The target is Immunity protein 51 from Collimonas, or possibly one domain of it.

Target sequence: MKVDPIASLASSSPRADTPRGKNESVDITTFWPFILIDGDFKVLVLFDSHFEEKAHIFKERAEEGWTGNGCDWNAVAQAVIAERFPQLANEVIFESNTNLFLISGTTTSLTVLGHALKIVFDDDHILRDILFRAKLQH

Starting minibinder sequence: MREEELEAEAERILEEGPAAVLAYPLEQGFELYKFILDQVEEYEERIRRLGGRASEEERRKYERWRRFADSVREILEELYEEYREEIRREARAA

A model of the two together, with the target as the first chain:
């Protein structure tokens, strides 16, 4: 049975232009270990200390060059955006390097992406499926 | 923060020590950390390219930048945990 687990995220996520409710509160800690920092500018971060938690999935494709580093998480995020949230492609900037996953953008865009990446991070099968379609960035 | 400012600030905290990152808002601390990591990767690449021809001075510069990056990372991890706990306390109070 093939289920599209990201479809449930897309159906539960409002469109980027959805009006806020008057008591709406964004809990930016719900997608740990991804971190949203909402300061003068906004960044979504994954520390390299968390890469090892999923490195075994990336390394199943080590002959292709996957190691599970920050650039590889860029590739995962780009695949998620391309497949489910194409409107985000022009709303975020990828600044990651080998040792840090870092993207900047609006609070709304990074919140949507953070929730999607949490689902991918928490489920080896989802991550493995995304990697089949992701494009290696080196 | 502009790239020229990031470079100057990273050099300043390299001279003063990693605790100087505490003077920055957290999101700027992460941008500085990214710049520091980019420097580490550049030295790593240079040493790899030179192989046995890499000088002792070049190897010491790499080790200095790597230790610096590690120290800044530890500080930012602690600051993030404090930020996370603050957000959780505010959410409970709401």
């Amino acid at each position: 049975m093939k289920v599209d687990p990201i479809a449930s995220l897309a159906s539960s996520s409002p469109r980027a232009d959805t009006p806020r409710g008057k008591n709406e509160s964004v809990d930016i800690t719900t997608f740990w270990p991804f971190i949203l920092i909402d300061g003068d500018f906004k960044v979504l971060v994954l520390f390299d200390s968390h890469f090892e938690e999923k490195a075994h999935i990336f390394k199943e494709r080590a002959e292709e060059g996957w190691t599970g580093n920050g650039c590889d998480w860029n590739a995962v995020a780009q695949a998620v955006i391309a497949e489910r949230f194409p409107q985000l492609a022009n709303e975020v900037i990828f600044e990651s390097n080998t040792n840090l996953f870092l993207i900047s953008g609006t609070t709304t865009s990074l919140t949507v992406l953070g929730h999607a990446l949490k689902i991918v991070f928490d489920d080896d099968h989802i991550l493995r499926d995304i990697l089949f379609r992701a494009k290696l960035q080196h | 923060m502009r790239e020229e400012e990031l470079e100057a600030e990273a050099e300043r905290i390299l001279e003063e020590g990693p605790a100087a990152v505490l003077a920055y808002p957290l999101e700027q601390g992460f941008e500085l950390y990214k710049f520091i990591l980019d420097q580490v990767e550049e030295y790593e690449e240079r040493i790899r390219r030179l192989g046995g021809r890499a000088s002792e001075e070049e190897r010491r510069k790499y080790e200095r930048w790597r230790r610096f990056a590690d120290s800044v990372r530890e500080i930012l991890e602690e600051l993030y945990e404090e930020y996370r706990e603050e957000i959780r306390r505010e959410a409970r109070a709401a």

Every structure and binding effect described here is a computed prediction, and none has been measured.

## Round 1: Position 30

Problem: What does F30I, in the binder's helix 3, do to the starting design?

Solution: The modelled interface improves greatly. Phe30 lay against target Ile37, Val45 and Phe47, and the smaller, branched Ile30 keeps the last two. Nearby, binder Tyr33 gains a hydrogen bond to target Asp48, though binder Lys34 and Glu41 lose backbone hydrogen bonds. Isoleucine may let the helix settle better on this hydrophobic patch. The mutant becomes the parent, the design on which further mutations are made.

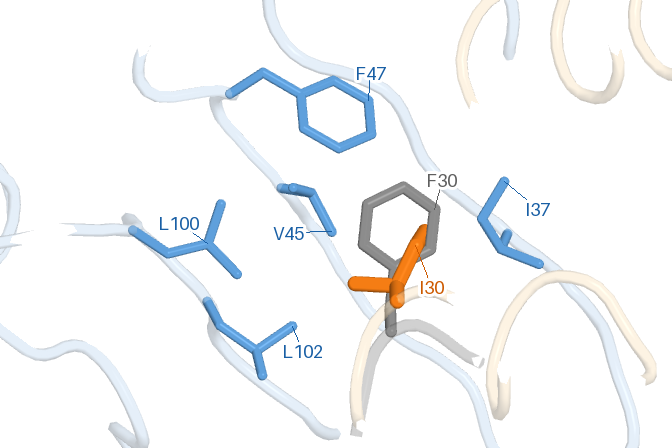
F30I, with the old side chain in gray, the new one in orange, and target residues including Ile37, Val45 and Phe47 in blue. Each close-up shows one of several predicted models, with close polar atoms joined by dashes; the text goes by what most predictions agree on, which may be fewer bonds.

## Round 2: Helix 3 and the C-terminal end

Problem: How does the parent respond to E27V/I87F/R88L/A94H?

Solution: The set is predicted to impair binding severely and is dropped. Val27 removes a like charge beside target Asp40, but also the hydrogen bond to that residue's backbone. Leu88 cannot make arginine's hydrogen bonds to target Thr29, Phe87 loses target Ile28, and His94 finds no steady partner. The binder shifts, perhaps for want of those polar anchors.

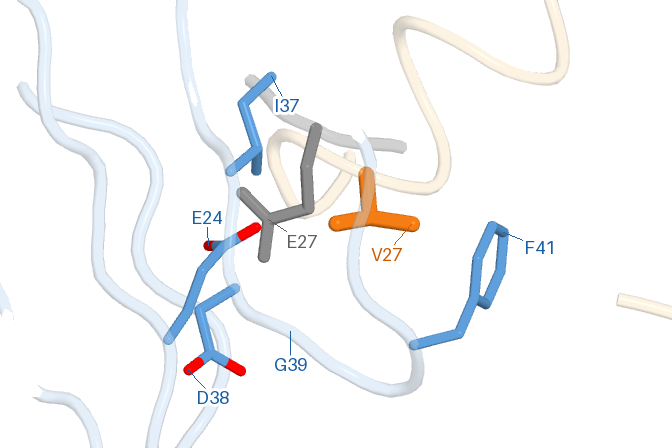
E27V near target Glu24, Ile37 and Phe41, with the old binder laid onto the new pose.

## Round 3: Along helix 3

Problem: What comes of the conservative swaps E31Q/L37V/E41D?

Solution: They are expected to help, and all are carried forward. Gln31 still rests on target Phe41 but no longer brings a negative charge near target Glu95. Val37 moves from target Asn99 to Leu100, while the shorter Asp41 hydrogen-bonds to the target loop at Thr98 and Asn99. Binder Glu44 and Arg66 now bond to Asn99 too. Less repulsion and a closer loop fit are plausible reasons, though no mutation is isolated.

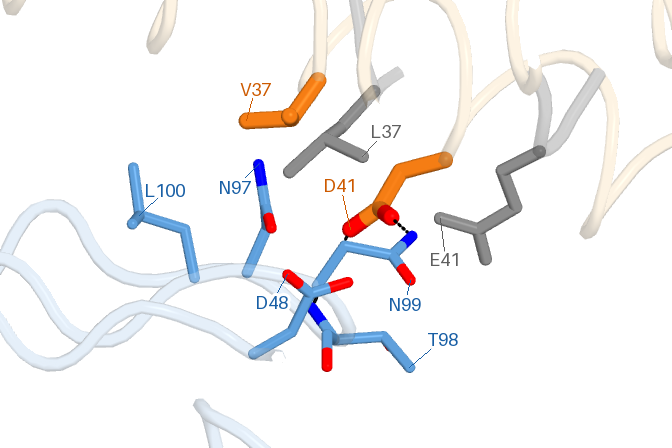
E41D and L37V beside target Asn97, Thr98, Asn99 and Leu100.

## Round 4: An aspartate and three arginines

Problem: Does D41E/R73S/R84N/R88L suit this target?

Solution: By the model, this variant is far less likely to bind, and the parent stays. No reliable pose emerges, so only the old contacts offer clues. Binder Arg73, in helix 4, lay on target Phe47 and formed a salt bridge with Asp48, a double job that serine cannot do. Arg84 touched target Thr29, Arg88 only grazed it, and position 41 had already accommodated glutamate in earlier parents.

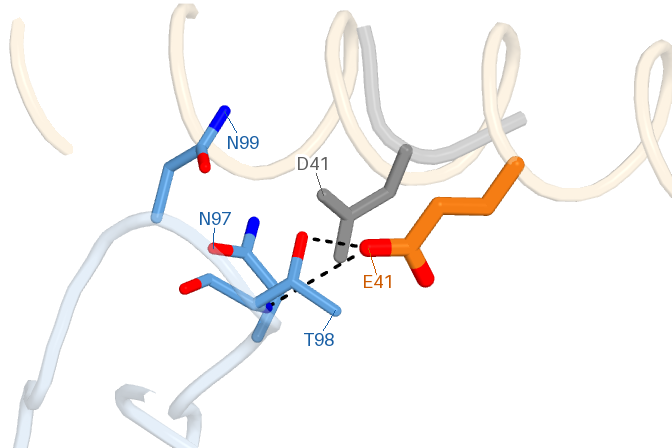
D41E beside target Asn97, Thr98 and Asn99.

## Round 5: Leucine and aromatic positions

Problem: What is the effect of L26A/Y33L/R73F/A94Q?

Solution: The modelled interface deteriorates sharply, leaving no trustworthy placement, and the mutations are discarded. In the parent, Leu26 covers target Ile37, and Tyr33 lies against target Phe47 and Leu100. Smaller side chains probably cover less of this hydrophobic surface, and Phe73 has no charge to offer target Asp48. Ala94 had no steady contact to lose.

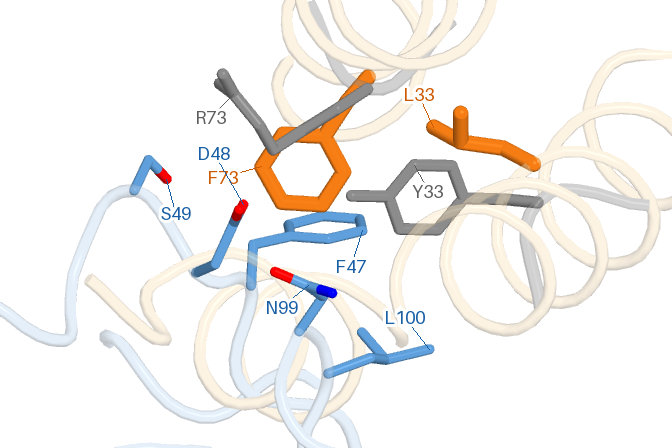
R73F and Y33L near target Phe47, Asp48 and Leu100, with the variant laid onto the parent's pose.

## Round 6: Four charged residues

Problem: How does D41L/E44D/R73H/E90M fare?

Solution: It is expected to hurt badly and is not kept. The model cannot place this binder with confidence. Leucine's side chain cannot replace Asp41's hydrogen bonds to target Thr98 and Asn99, and Asp44 may fall short of Asn99. Histidine, shorter than arginine and mostly neutral, seems a poor partner for target Asp48. Glu90 was not engaging the target.

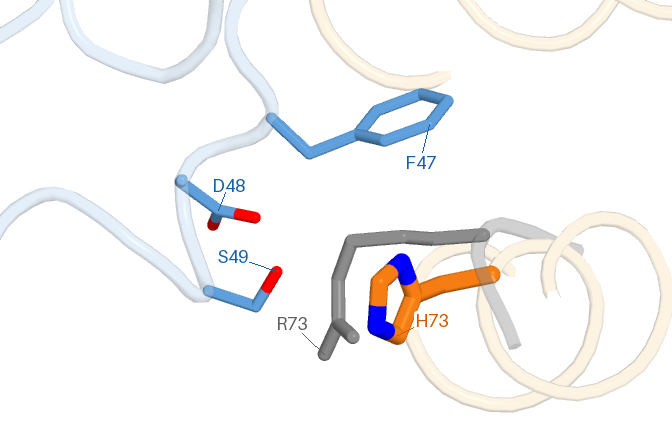
R73H near target Phe47, Asp48 and Ser49, with the variant laid onto the parent's pose.

## Round 7: Two alanines and two other swaps

Problem: What happens with I30A/K34A/D41E/Y83R?

Solution: Predicted binding falls steeply, with no dependable pose, so the parent stands. Ile30 contacted target Phe47, while Lys34 laid its long chain on target Leu100 and Leu102 and bonded to the Glu95 backbone. Alanines would likely leave gaps at both places. The set also alters the loop-binding Asp41 and removes the Tyr83 ring from target Ile37.

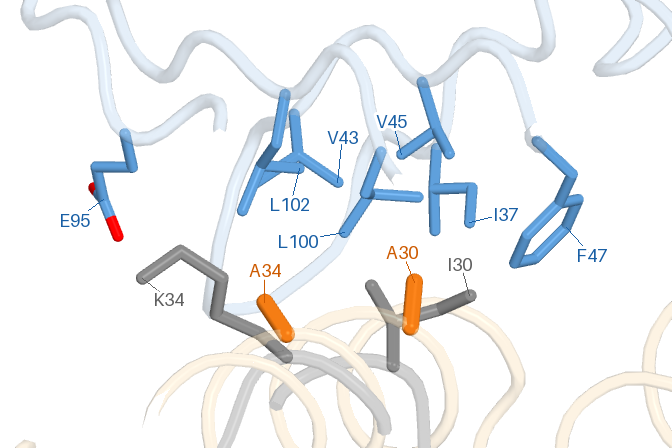
K34A and I30A near target Phe47, Glu95, Leu100 and Leu102.

## Round 8: Along helix 4

Problem: Where does R66N/Y80W/R88L take the design?

Solution: The model makes binding much less likely, and the set is dropped. Asn66 keeps neither arginine's salt bridge to target Asp48 nor its hydrogen bond to Asn99. Tyr80 touched target Trp32, Ile35 and Ile37, whereas Trp80 meets Ile28 and Ile35 in a shifted pose. Position 88 only brushes target Thr29 either way, so the other two mutations are likelier causes.

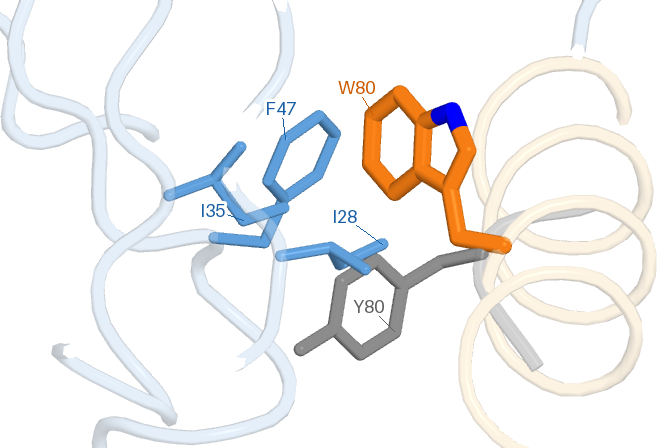
Y80W near target Ile28, Ile35 and Phe47, with the old binder laid onto the new pose.

## Round 9: Similar side chains

Problem: What do the like-for-like swaps L26F/E44Q/R66K/E77Q produce?

Solution: They are predicted to impair binding heavily, and none is retained. Gln44 and Lys66 both let go of target Asn99, and Lys66 loses the Asp48 salt bridge despite keeping its charge. Gln77 gives up target Phe47 and a hydrogen bond to Ser49. As the binder shifts, Phe26 meets target Val26 instead of Ile37. These contacts may depend on precise side-chain geometry.

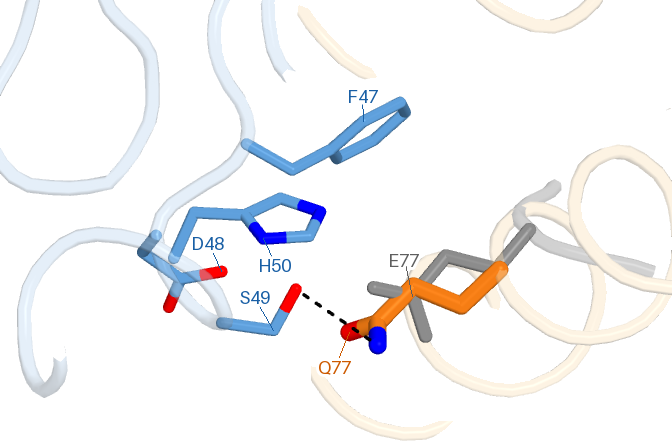
E77Q beside target Phe47, Asp48, Ser49 and His50.

## Round 10: Rearranging charges

Problem: What follows from Q31L/R73F/E77K/A94H?

Solution: A large deterioration of the modelled interface follows, and the parent is unchanged. Phe73 spreads over target Phe47, Asn99 and Leu100, while Lys77 takes over the salt bridge to Asp48 and gives up the Ser49 hydrogen bond. Leu31 stays on target Phe41, and His94 remains free. The pose moves, suggesting that a salt bridge from another position is not an equivalent replacement.

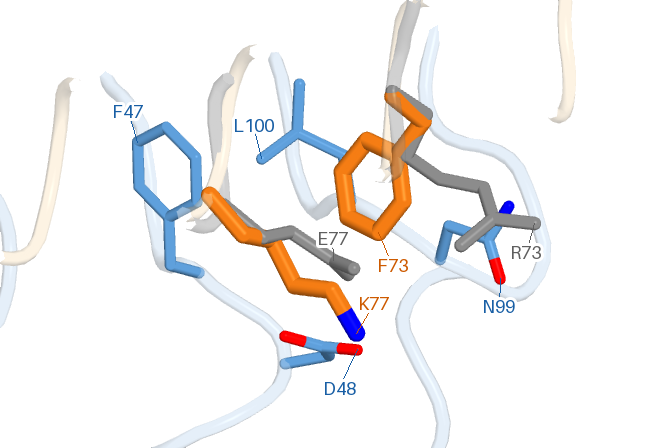
R73F and E77K near target Phe47, Asp48, Asn99 and Leu100, with the old binder laid onto the new pose.

## Round 11: Positions 37, 38 and 80

Problem: How does V37M/D38N/Y80W compare with the parent?

Solution: It is expected to hurt considerably and is set aside. Met37 trades target Leu100 for Asn99, and Asn38 preserves the hydrogen bond to target Asn97. Trp80 bonds to the backbone of target Leu36 but loses Ile37. Meanwhile binder Lys34 leaves target Leu102, and Asp41 loses part of its hold on the loop. The bulkier side chains may be unsettling their neighbours.

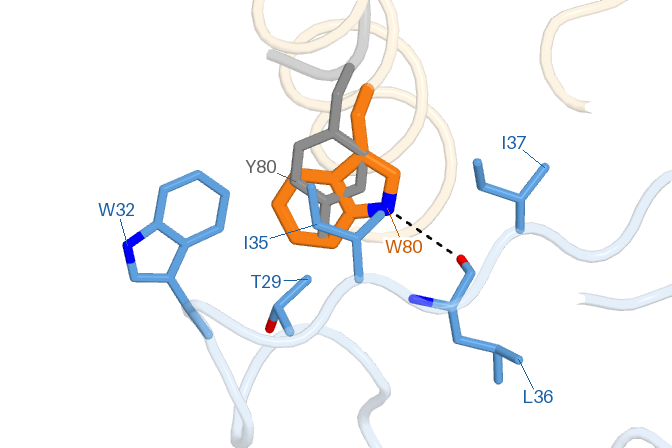
Y80W among target Trp32, Ile35, Leu36 and Ile37.

## Round 12: Aliphatic swaps and two acids

Problem: What does the model make of L26I/E27V/I30L/D38N?

Solution: It predicts far weaker binding and finds no convincing pose, so the parent remains. Leu26 and Ile30 contacted target Ile37 and Phe47 respectively, and exchanging these isomers changes shape while preserving size. Val27 again removes the side chain that bonded to the target Asp40 backbone. Asn38 kept its bond to target Asn97 in round 11, but the cause here is unresolved.

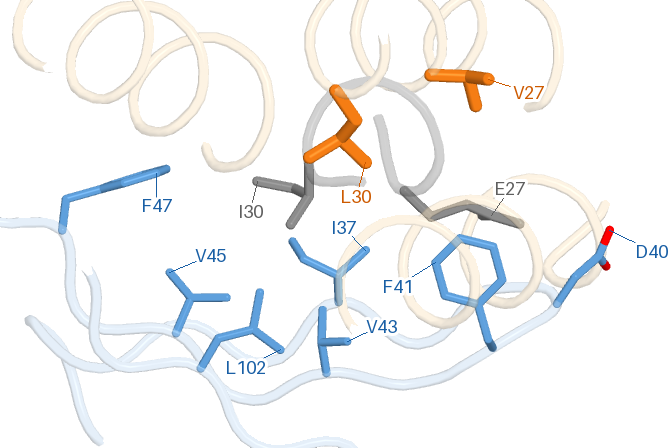
E27V and I30L near target Ile37, Asp40, Phe41 and Phe47, with the variant laid onto the parent's pose.

## Round 13: Position 87

Problem: What does I87R, late in helix 4, do alone?

Solution: Predicted binding is essentially unchanged, and the mutation is not adopted. Ile87 only skimmed target Val26, Ile28 and Thr29, whereas Arg87 forms a salt bridge with target Asp27. Elsewhere, binder Leu26 loses target Ile37 and Asp41 loses its bond to Asn99. These losses may offset the gain, and a salt bridge at an interface's edge often adds little.

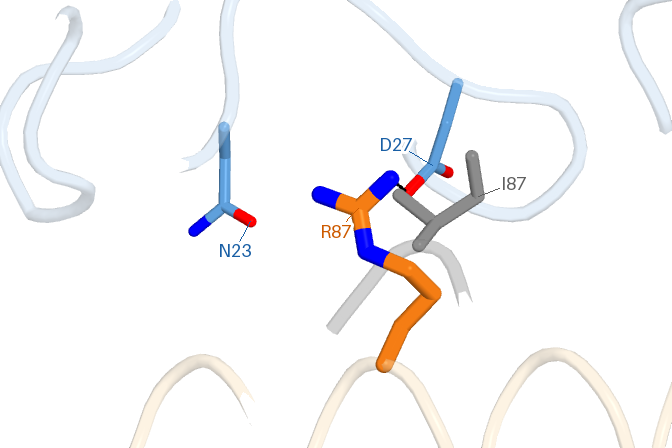
I87R near target Asn23 and Asp27, with the old binder laid onto the new pose.

## Round 14: Three acids and a tyrosine

Problem: What is the result of E27Y/D41Q/E44Q/Y83M?

Solution: The modelled interface deteriorates drastically, with no credible placement, and the set is abandoned. Every replaced residue made hydrogen bonds: Glu27 to the target Asp40 backbone, Asp41 and Glu44 to target Asn99, and Tyr83 to the target Asp38 backbone. Methionine lacks tyrosine's hydroxyl, and the other replacements may not reproduce the old geometry.

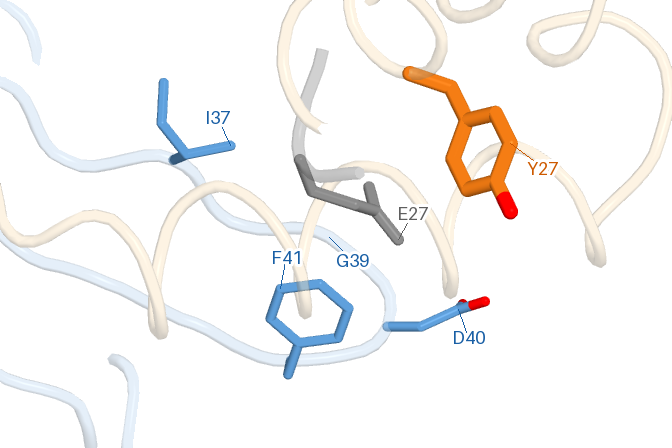
E27Y near target Gly39, Asp40 and Phe41, with the variant laid onto the parent's pose.

## Round 15: Four changes in helix 4

Problem: How does E58L/I75V/E81R/I87R perform?

Solution: This variant is more likely to bind, by the model, and becomes the parent. Glu81 had no steady partner, but Arg81 lies on target Trp32, and arginine's flat, charged end generally suits aromatic rings. Arg87 touches target Asp27, while positions 58 and 75 stay off the target. In the shifted pose, binder Glu77 gains a hydrogen bond to target His50. Since I87R alone was neutral, the gain seems to need at least one of its companions.

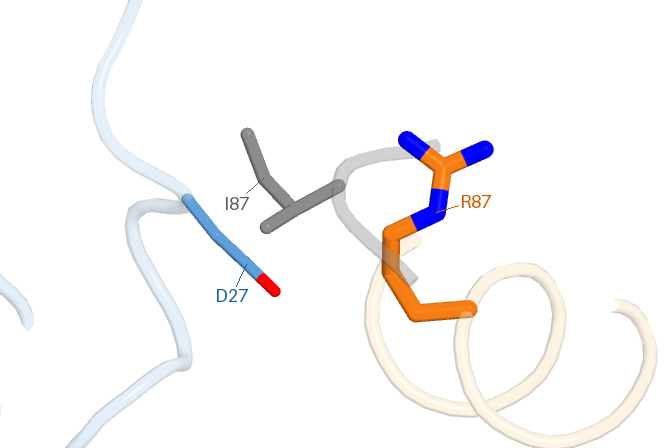
I87R beside target Asp27, with the old binder laid onto the new pose.

## Round 16: Positions 31, 81 and 87

Problem: What happens when Q31E/R81E/R87I restores three starting residues?

Solution: The reversal is predicted to impair binding greatly, so the parent holds. Glu81 leaves target Trp32, Ile87 hardly reaches target Asp27, and binder Glu77 loses its bond to target His50. Glu31 still contacts target Phe41. The added negative charge may sit poorly against this acidic surface, though the mutations' shares cannot be separated.

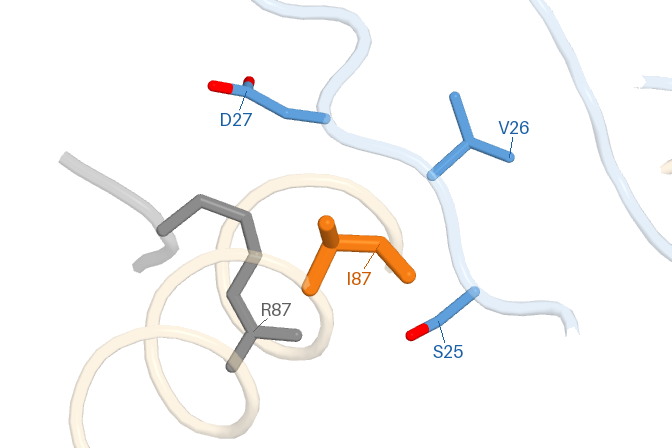
R87I near target Ser25, Val26 and Asp27, with the old binder laid onto the new pose.

## Round 17: Two rings and an amide

Problem: What does I30F/R73Q/R84Y do to the parent?

Solution: It is expected to hurt substantially and is not carried forward. Phe30 touches more than Ile30 did, adding target Phe41, Val43, Val45 and Leu102, yet round 1 favored isoleucine, so broader contact need not mean better fit. Gln73 reduces the salt bridge with target Asp48 to a hydrogen bond. Tyr84 keeps arginine's contacts with target Thr29 and Trp32.

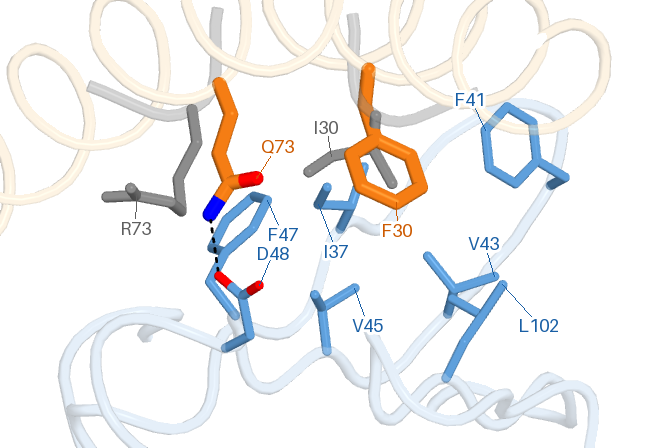
I30F and R73Q near target Ile37, Val45, Phe47 and Asp48.

## What the target wants

The best design comes from round 15 and carries F30I/E31Q/L37V/E41D/E58L/I75V/E81R/I87R. Its interface is confidently modelled, and it is predicted to bind far better than the starting design.

Final sequence: MREEELEAEAERILEEGPAAVLAYPLEQGIQLYKFIVDQVDEYEERIRRLGGRASEELRRKYERWRRFADSVREVLEELYREYREERRREARAA

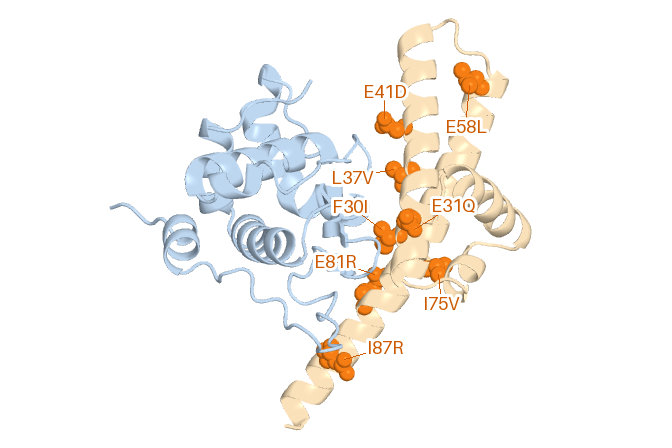
The final complex, with the target in pale blue, the binder in pale orange and side chains that differ from the start as orange spheres.

The predictions favor a well-fitted hydrophobic center: binder Ile30 on target Ile37 and Phe47, Tyr33 on Phe47 and Leu100, Lys34's long chain on Leu100 and Leu102, and Tyr80 on Ile28, Ile35 and Phe47. Isoleucine over phenylalanine at position 30 is the only improvement traced to a single mutation.

Around that center, they favor polar side chains with the right reach. Binder Asp38, Asp41 and Glu44 hydrogen-bond to the target's Asn97–Asn99 loop, and Glu77 to target Ser49 and His50. Binder Arg66 and Arg73 pair with target Asp48. At the edges, the favored design has neutral Gln31 on target Phe41, Arg81 on Trp32 and Arg87 by Asp27.

The predictions argue against replacing Arg66 or Arg73, shrinking the central side chains, putting tryptophan at position 80 or swapping out the acids at positions 27, 44 and 77. Each was tried only alongside other mutations, so these are warnings drawn from recurring patterns.